The target is a fasciclin domain-containing protein from Mucilaginibacter.

Target sequence: MKKLLLIFLTLLFANTMFAQRIAIPTTPVTDSIKARRLSKNEMKEVDGIKMGTGWDVVENVHRAPKFTILFDALRASGLIATFKSRGPFTVFAPDNTAFEAMPNGRLDTLMKKAHQLELTCILAGHAVPGSLNIKQLAKKINSNKGAYKLTTLAGTKLTAKLDNEDVVLIDELGNEGKITTADIKQSNGLIHVITKVLLPKNNAI

Starting nanobody, numbered sequentially along the chain: EVQLVESGGGLVQAGESLRLSCAASGSISTNAFYGWYRQPPGKQREGVAAILLLGITVYAESVKGRFAISKANAKNTVYLQMNSLRPEDTAVYYCKVFQGDYAYWGQGTQVTVSS

Predicted complex (target, then binder):
């Protein structure tokens, strides 16, 4: 058995002890394995959402056609550097349809420079510190009597609940956003796609 | 109930610095959202800077690189360091704290920057 095979197997054991066992050798064989790994590690498309696990939240949102409004809002709010940082972050990401469902004129107003800090509060209200996948979220809902409170990066509150095995987020106004696509891994966190823009009860900024 | 008191305003010449303080009294969460706003003469109040959870800071484009927001949790105090002041920075500056369901505002402190 070649030494490169043993080294590669050891590295995979360091990452996930019970999950993976792989055998690999030299530079030409590394190119063969690298080519298959690159082919297997193509960007995932989940429900028409194209994201790569090696990219951060901002890069993936920027590249995804369904999130053009979210990317523009992140830029206008001054949060690009925040969501490119190490994290980890759990982001409840409204797609373009969710933004377009906002009351007429609200989005246009928020995108003006005079409303930058209001937009910042709204968008920071879509992220929580840490990595919280859908199973963990469901478990926390159950162990908190069916309602789990989240504190966002804006310091605002979201309430997570189960509705017929769907995870829903309730904003401070009582509006409900449903998670439709969950556990989209980022290099610095997770994205869960939601059906509604989540709003604070008062204009925080 | 939260009460906010701003201080540190005054009259300065362009290019000088001021440091504003906002002391909060009452029960303040460490997760509270702090912001500085200003109202220039004859204009609407506008956001200047905010400090979010995890110490994340955000600035209006007109002040980025010149102003710095910070907080001292042990003192329930938020600060705005204002460097390289310009006449257009002349305004009443307000501190805002948002927590729970409520926004709390201070009474404001005047900053006047002469040319």
């Amino acid at each position: 058995m070649k030494k490169l095979l043993l080294i590669f197997l050891t590295l995979l054991f360091a990452n996930t002890m019970f999950a993976q066992r792989i055998a690999i050798p030299t530079t030409p064989v590394t190119d063969s394995i690298k080519a298959r790994r690159l082919s297997k590690n193509e960007m995932k498309e989940v429900d028409g959402i194209k994201m790569g696990t090696g990219w951060d939240v901002v890069e993936n949102v920027h590249r995804a056609p369904k999130f053009t409004i979210l990317f523009d809002a992140l830029r206008a709010s001054g949060l690009i550097a925040t969501f490119k940082s190490r994290g980890p972050f759990t982001v409840f990401a409204p797609d373009n349809t969710a933004f377009e469902a906002m009351p007429n004129g609200r989005l246009d107003t928020l995108m003006k420079k005079a409303h930058q800090l209001e937009l910042t509060c709204i968008l920071a209200g879509h992220a929580v510190p840490g990595s919280l996948n859908i199973k963990q979220l469901a478990k926390k809902i159950n162990s908190n009597k069916g309602a789990y409170k989240l504190t966002t990066l804006a310091g605002t509150k979201l309430t997570a609940k189960l509705d017929n095995e769907d995870v829903v987020l309730i904003d401070e106004l009582g509006n409900e956003g449903k998670i439709t696509t969950a556990d989209i891994k980022q290099s610095n966190g997770l994205i869960h796609v939601i059906t509604k823009v989540l709003l604070p009860k008062n204009n925080a900024i | 109930e939260v009460q906010l008191v701003e201080s540190g305003g005054g009259l300065v010449q362009a290019g000088e610095s001021l440091r504003l303080s906002c002391a909060a009294s009452g029960s303040i969460s460490t997760n509270a959202f702090y912001g500085w706003y200003r109202q220039p003469p004859g204009k609407q109040r506008e956001g200047v800077a905010a400090i979010l959870l995890l110490g994340i800071t955000v600035y209006a484009e007109s002040v980025k690189g010149r102003f710095a927001i910070s907080k001292a949790n042990a003192k329930n105090t938020v600060y705005l360091q204002m460097n390289s002041l310009r006449p257009e920075d002349t305004a009443v500056y307000y501190c805002k704290v948002f927590q729970g369901d409520y926004a709390y505002w201070g009474q404001g402190t005047q900053v006047t920057v002469s040319s």

Every structure and outcome here comes from computer prediction rather than measurement.

## Trial 1: Two CDR2 leucines

What do L53Y and L54W do to the binder?

Prediction: The pair is expected to be very harmful, leaving no reliable binding pose. Originally, L53 rests against target L153, their backbones hydrogen-bonded, while L54 meets target P129. Aromatic rings may be too bulky here, though either edit could be responsible. The starting sequence remains the working design.

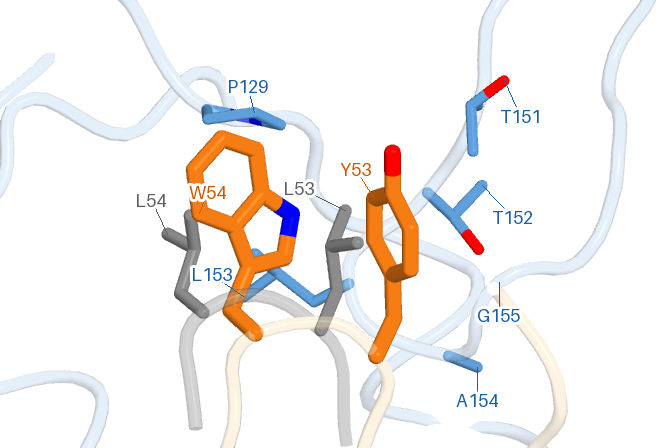
L53Y and L54W near target P129 and L153, with old side chains gray, new ones orange and target residues blue. Throughout, dashed lines are the polar contacts of just the one model drawn; only those that persist from model to model count as bonds in the text.

## Trial 2: CDR1

How does the binder fare with N31I and F33M?

Prediction: It is predicted to bind far more weakly. Before the edits, N31 grazes target T151 and G155, and F33 lies against target I205. Afterward the model cannot place the binder with confidence, so contacts cannot single out a cause. Neither edit is kept.

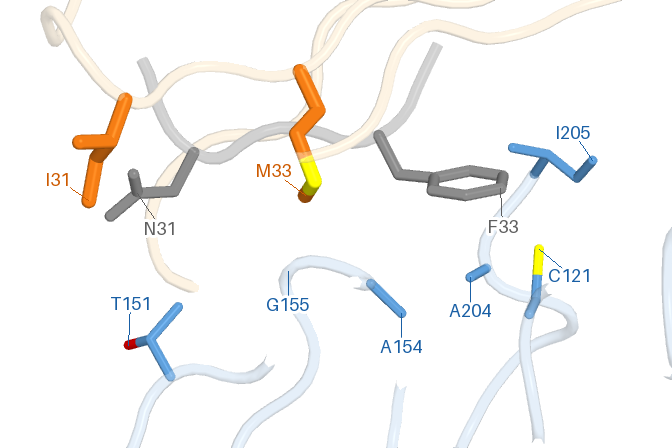
N31I and F33M with target T151, G155 and I205.

## Trial 3: CDR1 and CDR3

What if F33M comes with D101P?

Prediction: Weaker binding is expected. M33 gives up the contact with target I205 and only brushes A154. Uncharged P101 loses the salt bridge to target K201, though it still touches that lysine and keeps a backbone hydrogen bond to N202. Binder F98 also leaves target A204. Any of these losses could contribute, and both edits are dropped.

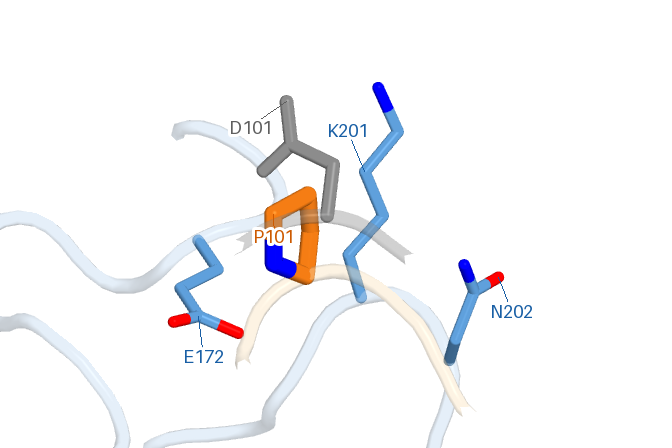
D101P beside target K201 and N202.

## Trial 4: Positions 56 and 103

What follows from I56F in CDR2 and A103S in CDR3?

Prediction: This design is predicted to bind much more tightly. F56 retains target T82 and trades L153 for F89, plausibly a good partner for an aromatic ring. S103 sits more firmly against target N202 than alanine does. Binder L52 and W105 gain contacts with target A124 and I205, respectively, while binder K96 loses its hydrogen bond to target A204. The edits share the credit and enter the working design together.

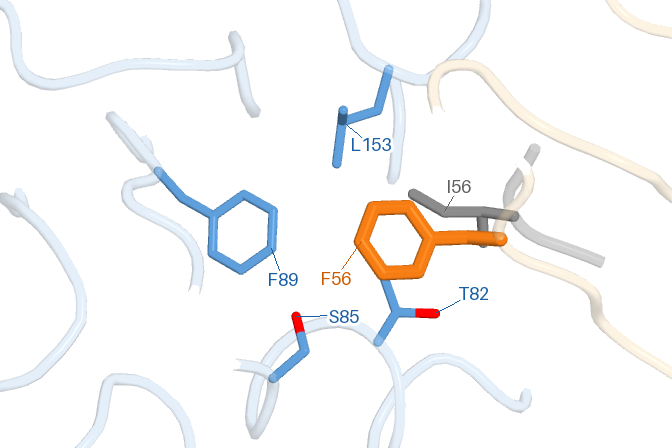
I56F among target T82, S85, F89 and L153.

## Trial 5: Alanine and proline in CDR2

How does the binder respond to L53A and T57P?

Prediction: The model expects the pair to be very harmful. The immediate contacts explain little: A53 keeps both the backbone bond and the contact with target L153, and P57 skims target T82 as threonine does. Farther off, binder D101 and W105 lose packing against target K201 and I205. Alanine may bury too little surface, or proline may strain the loop. Neither is adopted.

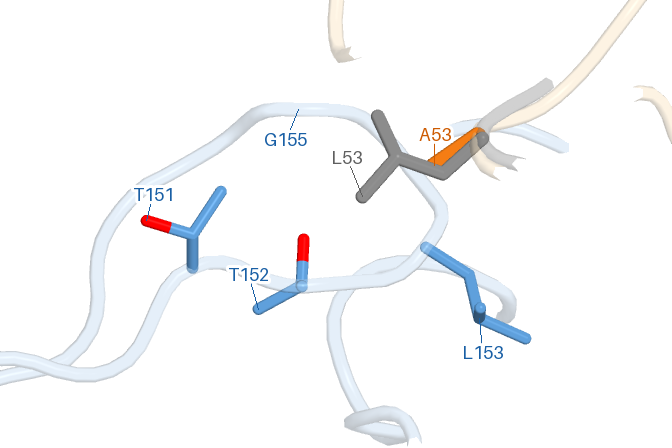
L53A beside target T151, T152, L153 and G155.

## Trial 6: Charges in CDR2

What is the effect of L53E with F56K?

Prediction: Binding is predicted to be far weaker, and no dependable pose emerges. In the working design, L53 covers target L153, and F56 covers target T82 and F89. Burying charges against this largely nonpolar surface would probably be costly. The working design stands.

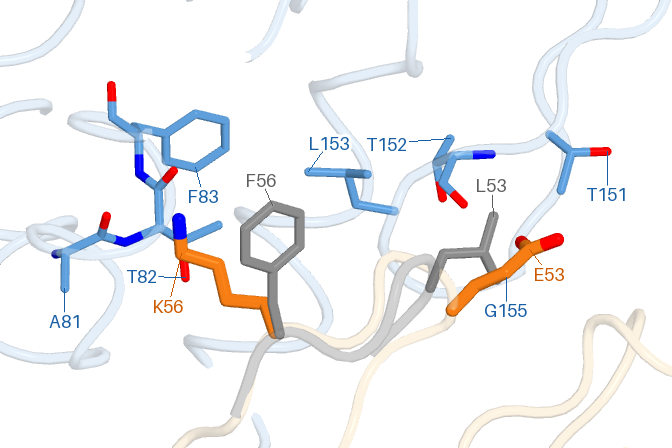
L53E and F56K laid onto the earlier pose, near target T82, F83 and L153.

## Trial 7: Position 98

What does F98W do in CDR3?

Prediction: This single edit is predicted to be helpful. The contacts do not show why. F98 lies against target C121 and N202, whereas the larger W98 only grazes N202, and binder W105 loses target I205. F98W joins the working design.

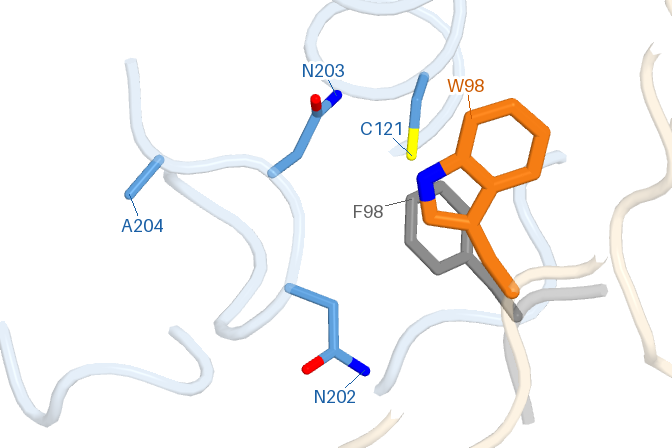
F98W with target C121, N202, N203 and A204.

## Trial 8: Two tyrosines

What happens with Y59R in CDR2 and Y102L in CDR3?

Prediction: The variant is expected to bind more weakly. R59 preserves the backbone hydrogen bond to target Q116, but L102 loses the one that Y102 makes to target N202. That points tentatively to position 102, although the added charge at 59 could also matter. Both tyrosines stay.

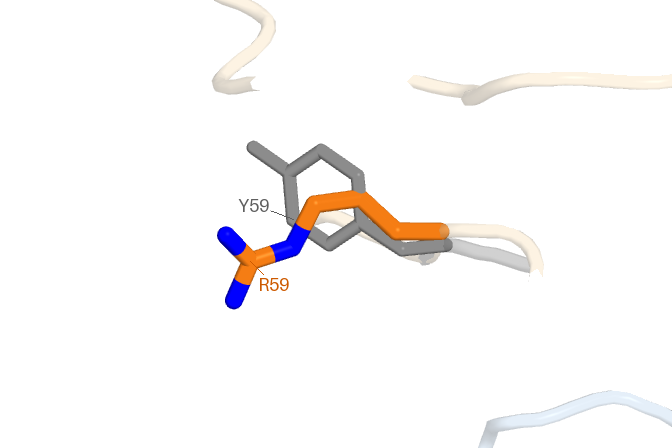
Y59R, with no target residue close enough to be drawn.

## Trial 9: Position 58

How does V58S in CDR2 affect the binder?

Prediction: The edit is predicted to be harmless, with no clear gain. Serine keeps valine's contacts with target G78 and L79 but misses T120. Binder A50 and Y59 let go of target L117 and Q116, while binder N31, F33 and E46 pick up target G155, T120 and K113, respectively. These shifts may offset one another. V58 is retained.

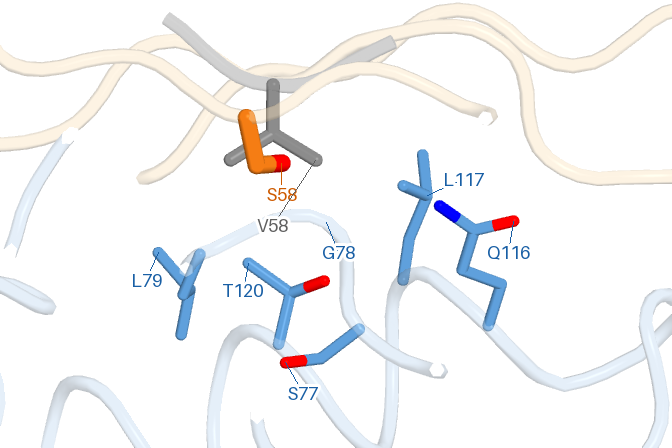
V58S near target G78, L79 and T120.

## Trial 10: Position 59

What comes of Y59F alone?

Prediction: Computed binding is essentially unchanged. The hydrogen bond to target Q116 uses the binder's backbone and survives removal of the tyrosine hydroxyl, which suggests that group adds little. Binder W98 also settles against target N202. The working design keeps Y59.

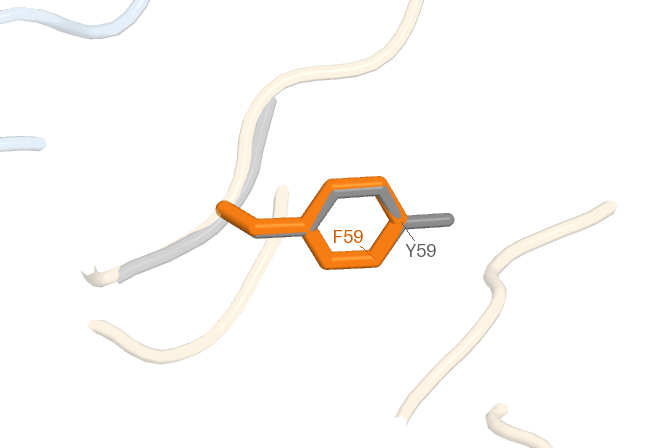
Y59F, with no target residue near enough to appear.

## Trial 11: Positions 57 and 102

Where do T57S in CDR2 and Y102T in CDR3 lead?

Prediction: Together they are predicted to be harmful. Neither new residue holds a steady contact, so the light touch on target T82 and the backbone bond to target N202 both disappear. As in trial 8, tyrosine at 102 may help position the backbone, but it is never changed alone. The pair is set aside.

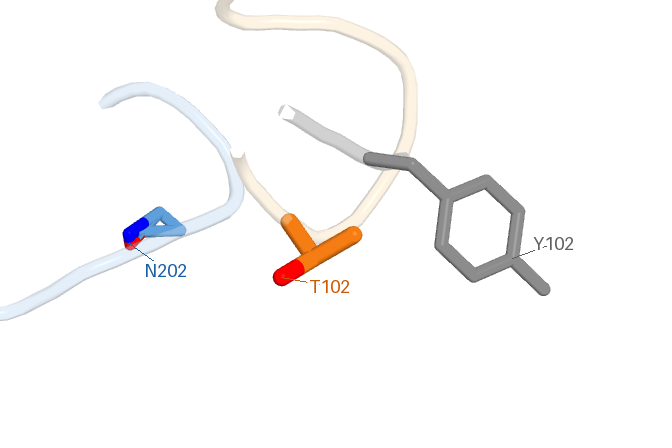
Y102T beside target N202.

## Trial 12: Positions 33 and 101

What about F33M with D101S?

Prediction: Tighter binding is expected. In the working design F33 touches only target C121, whereas flexible M33 also reaches T120 and A154. S101 stays against target K201 without the salt bridge, and binder W98 gains packing on target N202. Methionine's wider reach may explain the gain, but F33M also appears in trials 2 and 3, so its value may depend on the surrounding sequence. Both edits are carried forward.

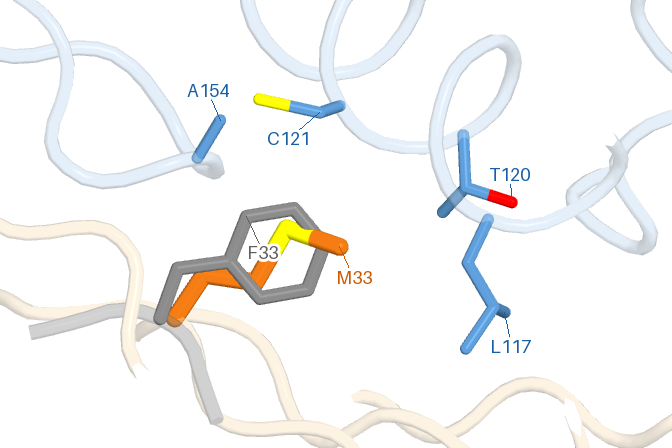
F33M among target L117, T120, C121 and A154.

## Trial 13: Positions 50 and 59

What do A50S and Y59I do in CDR2?

Prediction: The model expects much weaker binding. S50 still meets target L117, now bringing a polar group to a nonpolar neighbor. I59 loses the backbone bond to target Q116, and in CDR3, G100 and Y102 both lose theirs to target N202. A new contact between binder F56 and target S85 seems not to compensate. Neither edit is taken up.

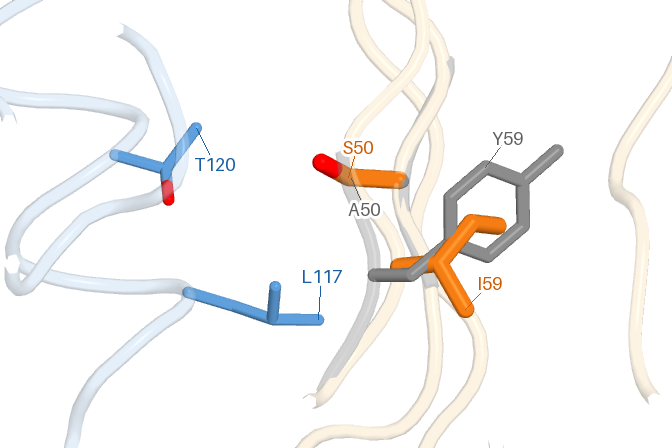
A50S and Y59I with target L117 and T120.

## Trial 14: Two asparagines

How do Y59N and S101N play out?

Prediction: The pair is predicted to be harmless, binding about as well as the working design. N59 maintains the backbone bond to target Q116, and N101 still lies against target K201. Both positions seem to accept a neutral polar side chain. With no gain, the working design is unchanged.

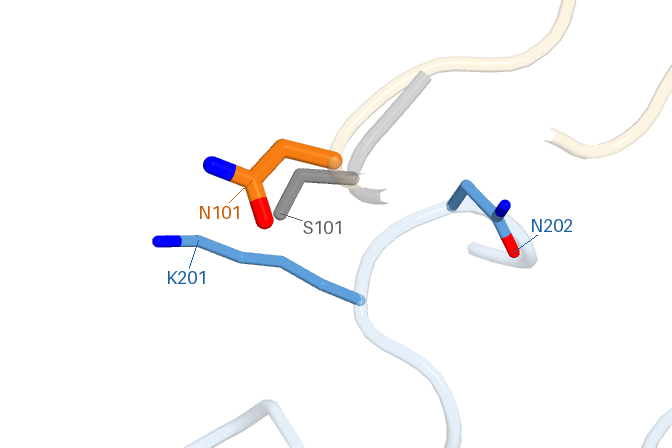
S101N next to target K201 and N202.

## Trial 15: Positions 54 and 58

What results from L54I and V58P in CDR2?

Prediction: A large loss of binding is computed, with no trustworthy pose. Beforehand, L54 touches target P129, and V58 touches target G78, L79 and T120. Since serine is tolerated at 58, proline's backbone constraints are one suspect, and isoleucine's different branching at 54 is another. Both edits are discarded.

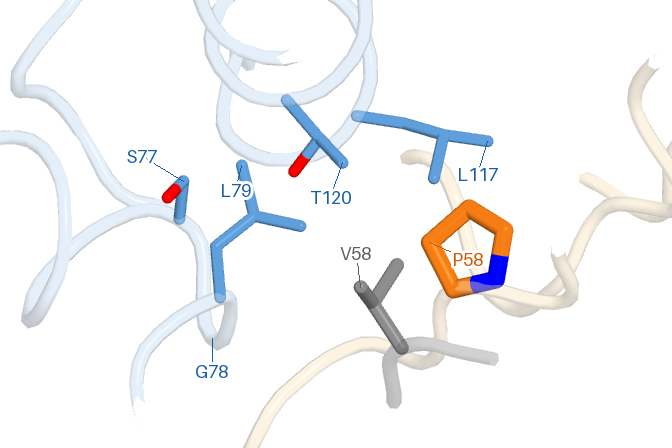
V58P near target G78, L79 and T120.

## What the predictions favor

The best design comes from trial 12 and carries F33M, I56F, F98W, D101S and A103S. It has a confidently modelled interface and is predicted to bind much more tightly than the start.

Final sequence: EVQLVESGGGLVQAGESLRLSCAASGSISTNAMYGWYRQPPGKQREGVAAILLLGFTVYAESVKGRFAISKANAKNTVYLQMNSLRPEDTAVYYCKVWQGSYSYWGQGTQVTVSS

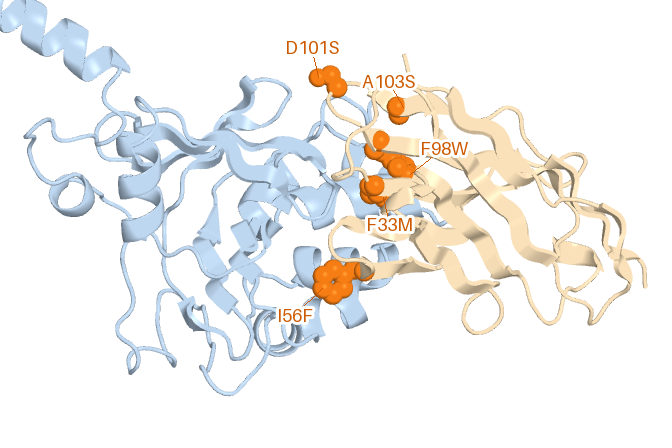
The final complex, with the target pale blue, the binder pale orange and changed side chains as orange spheres.

The predictions favor a largely nonpolar CDR2, with binder L53 on target L153, L54 on P129, F56 on T82, F89 and L153, and A50 on L117. Binder M33 spans target T120, C121 and A154, while framework Y37 hydrogen-bonds to target E118. Tryptophan at binder position 98, the only improvement isolated by a single edit, ends up against target L117, C121 and N202.

Backbone hydrogen bonds link binder L53 to target L153, binder Y59 to target Q116, and binder G100 and Y102 to target N202. There is room for serine at binder position 58, phenylalanine or asparagine at 59, and serine or asparagine at 101, where a salt bridge appears unnecessary.

The predictions disfavor replacing the binder's L53, L54 or Y102, charging the nonpolar CDR2 face, combining A50S with Y59I, and placing proline at 57, 58 or 101. Each warning rests on paired edits, so the share of any one residue remains uncertain.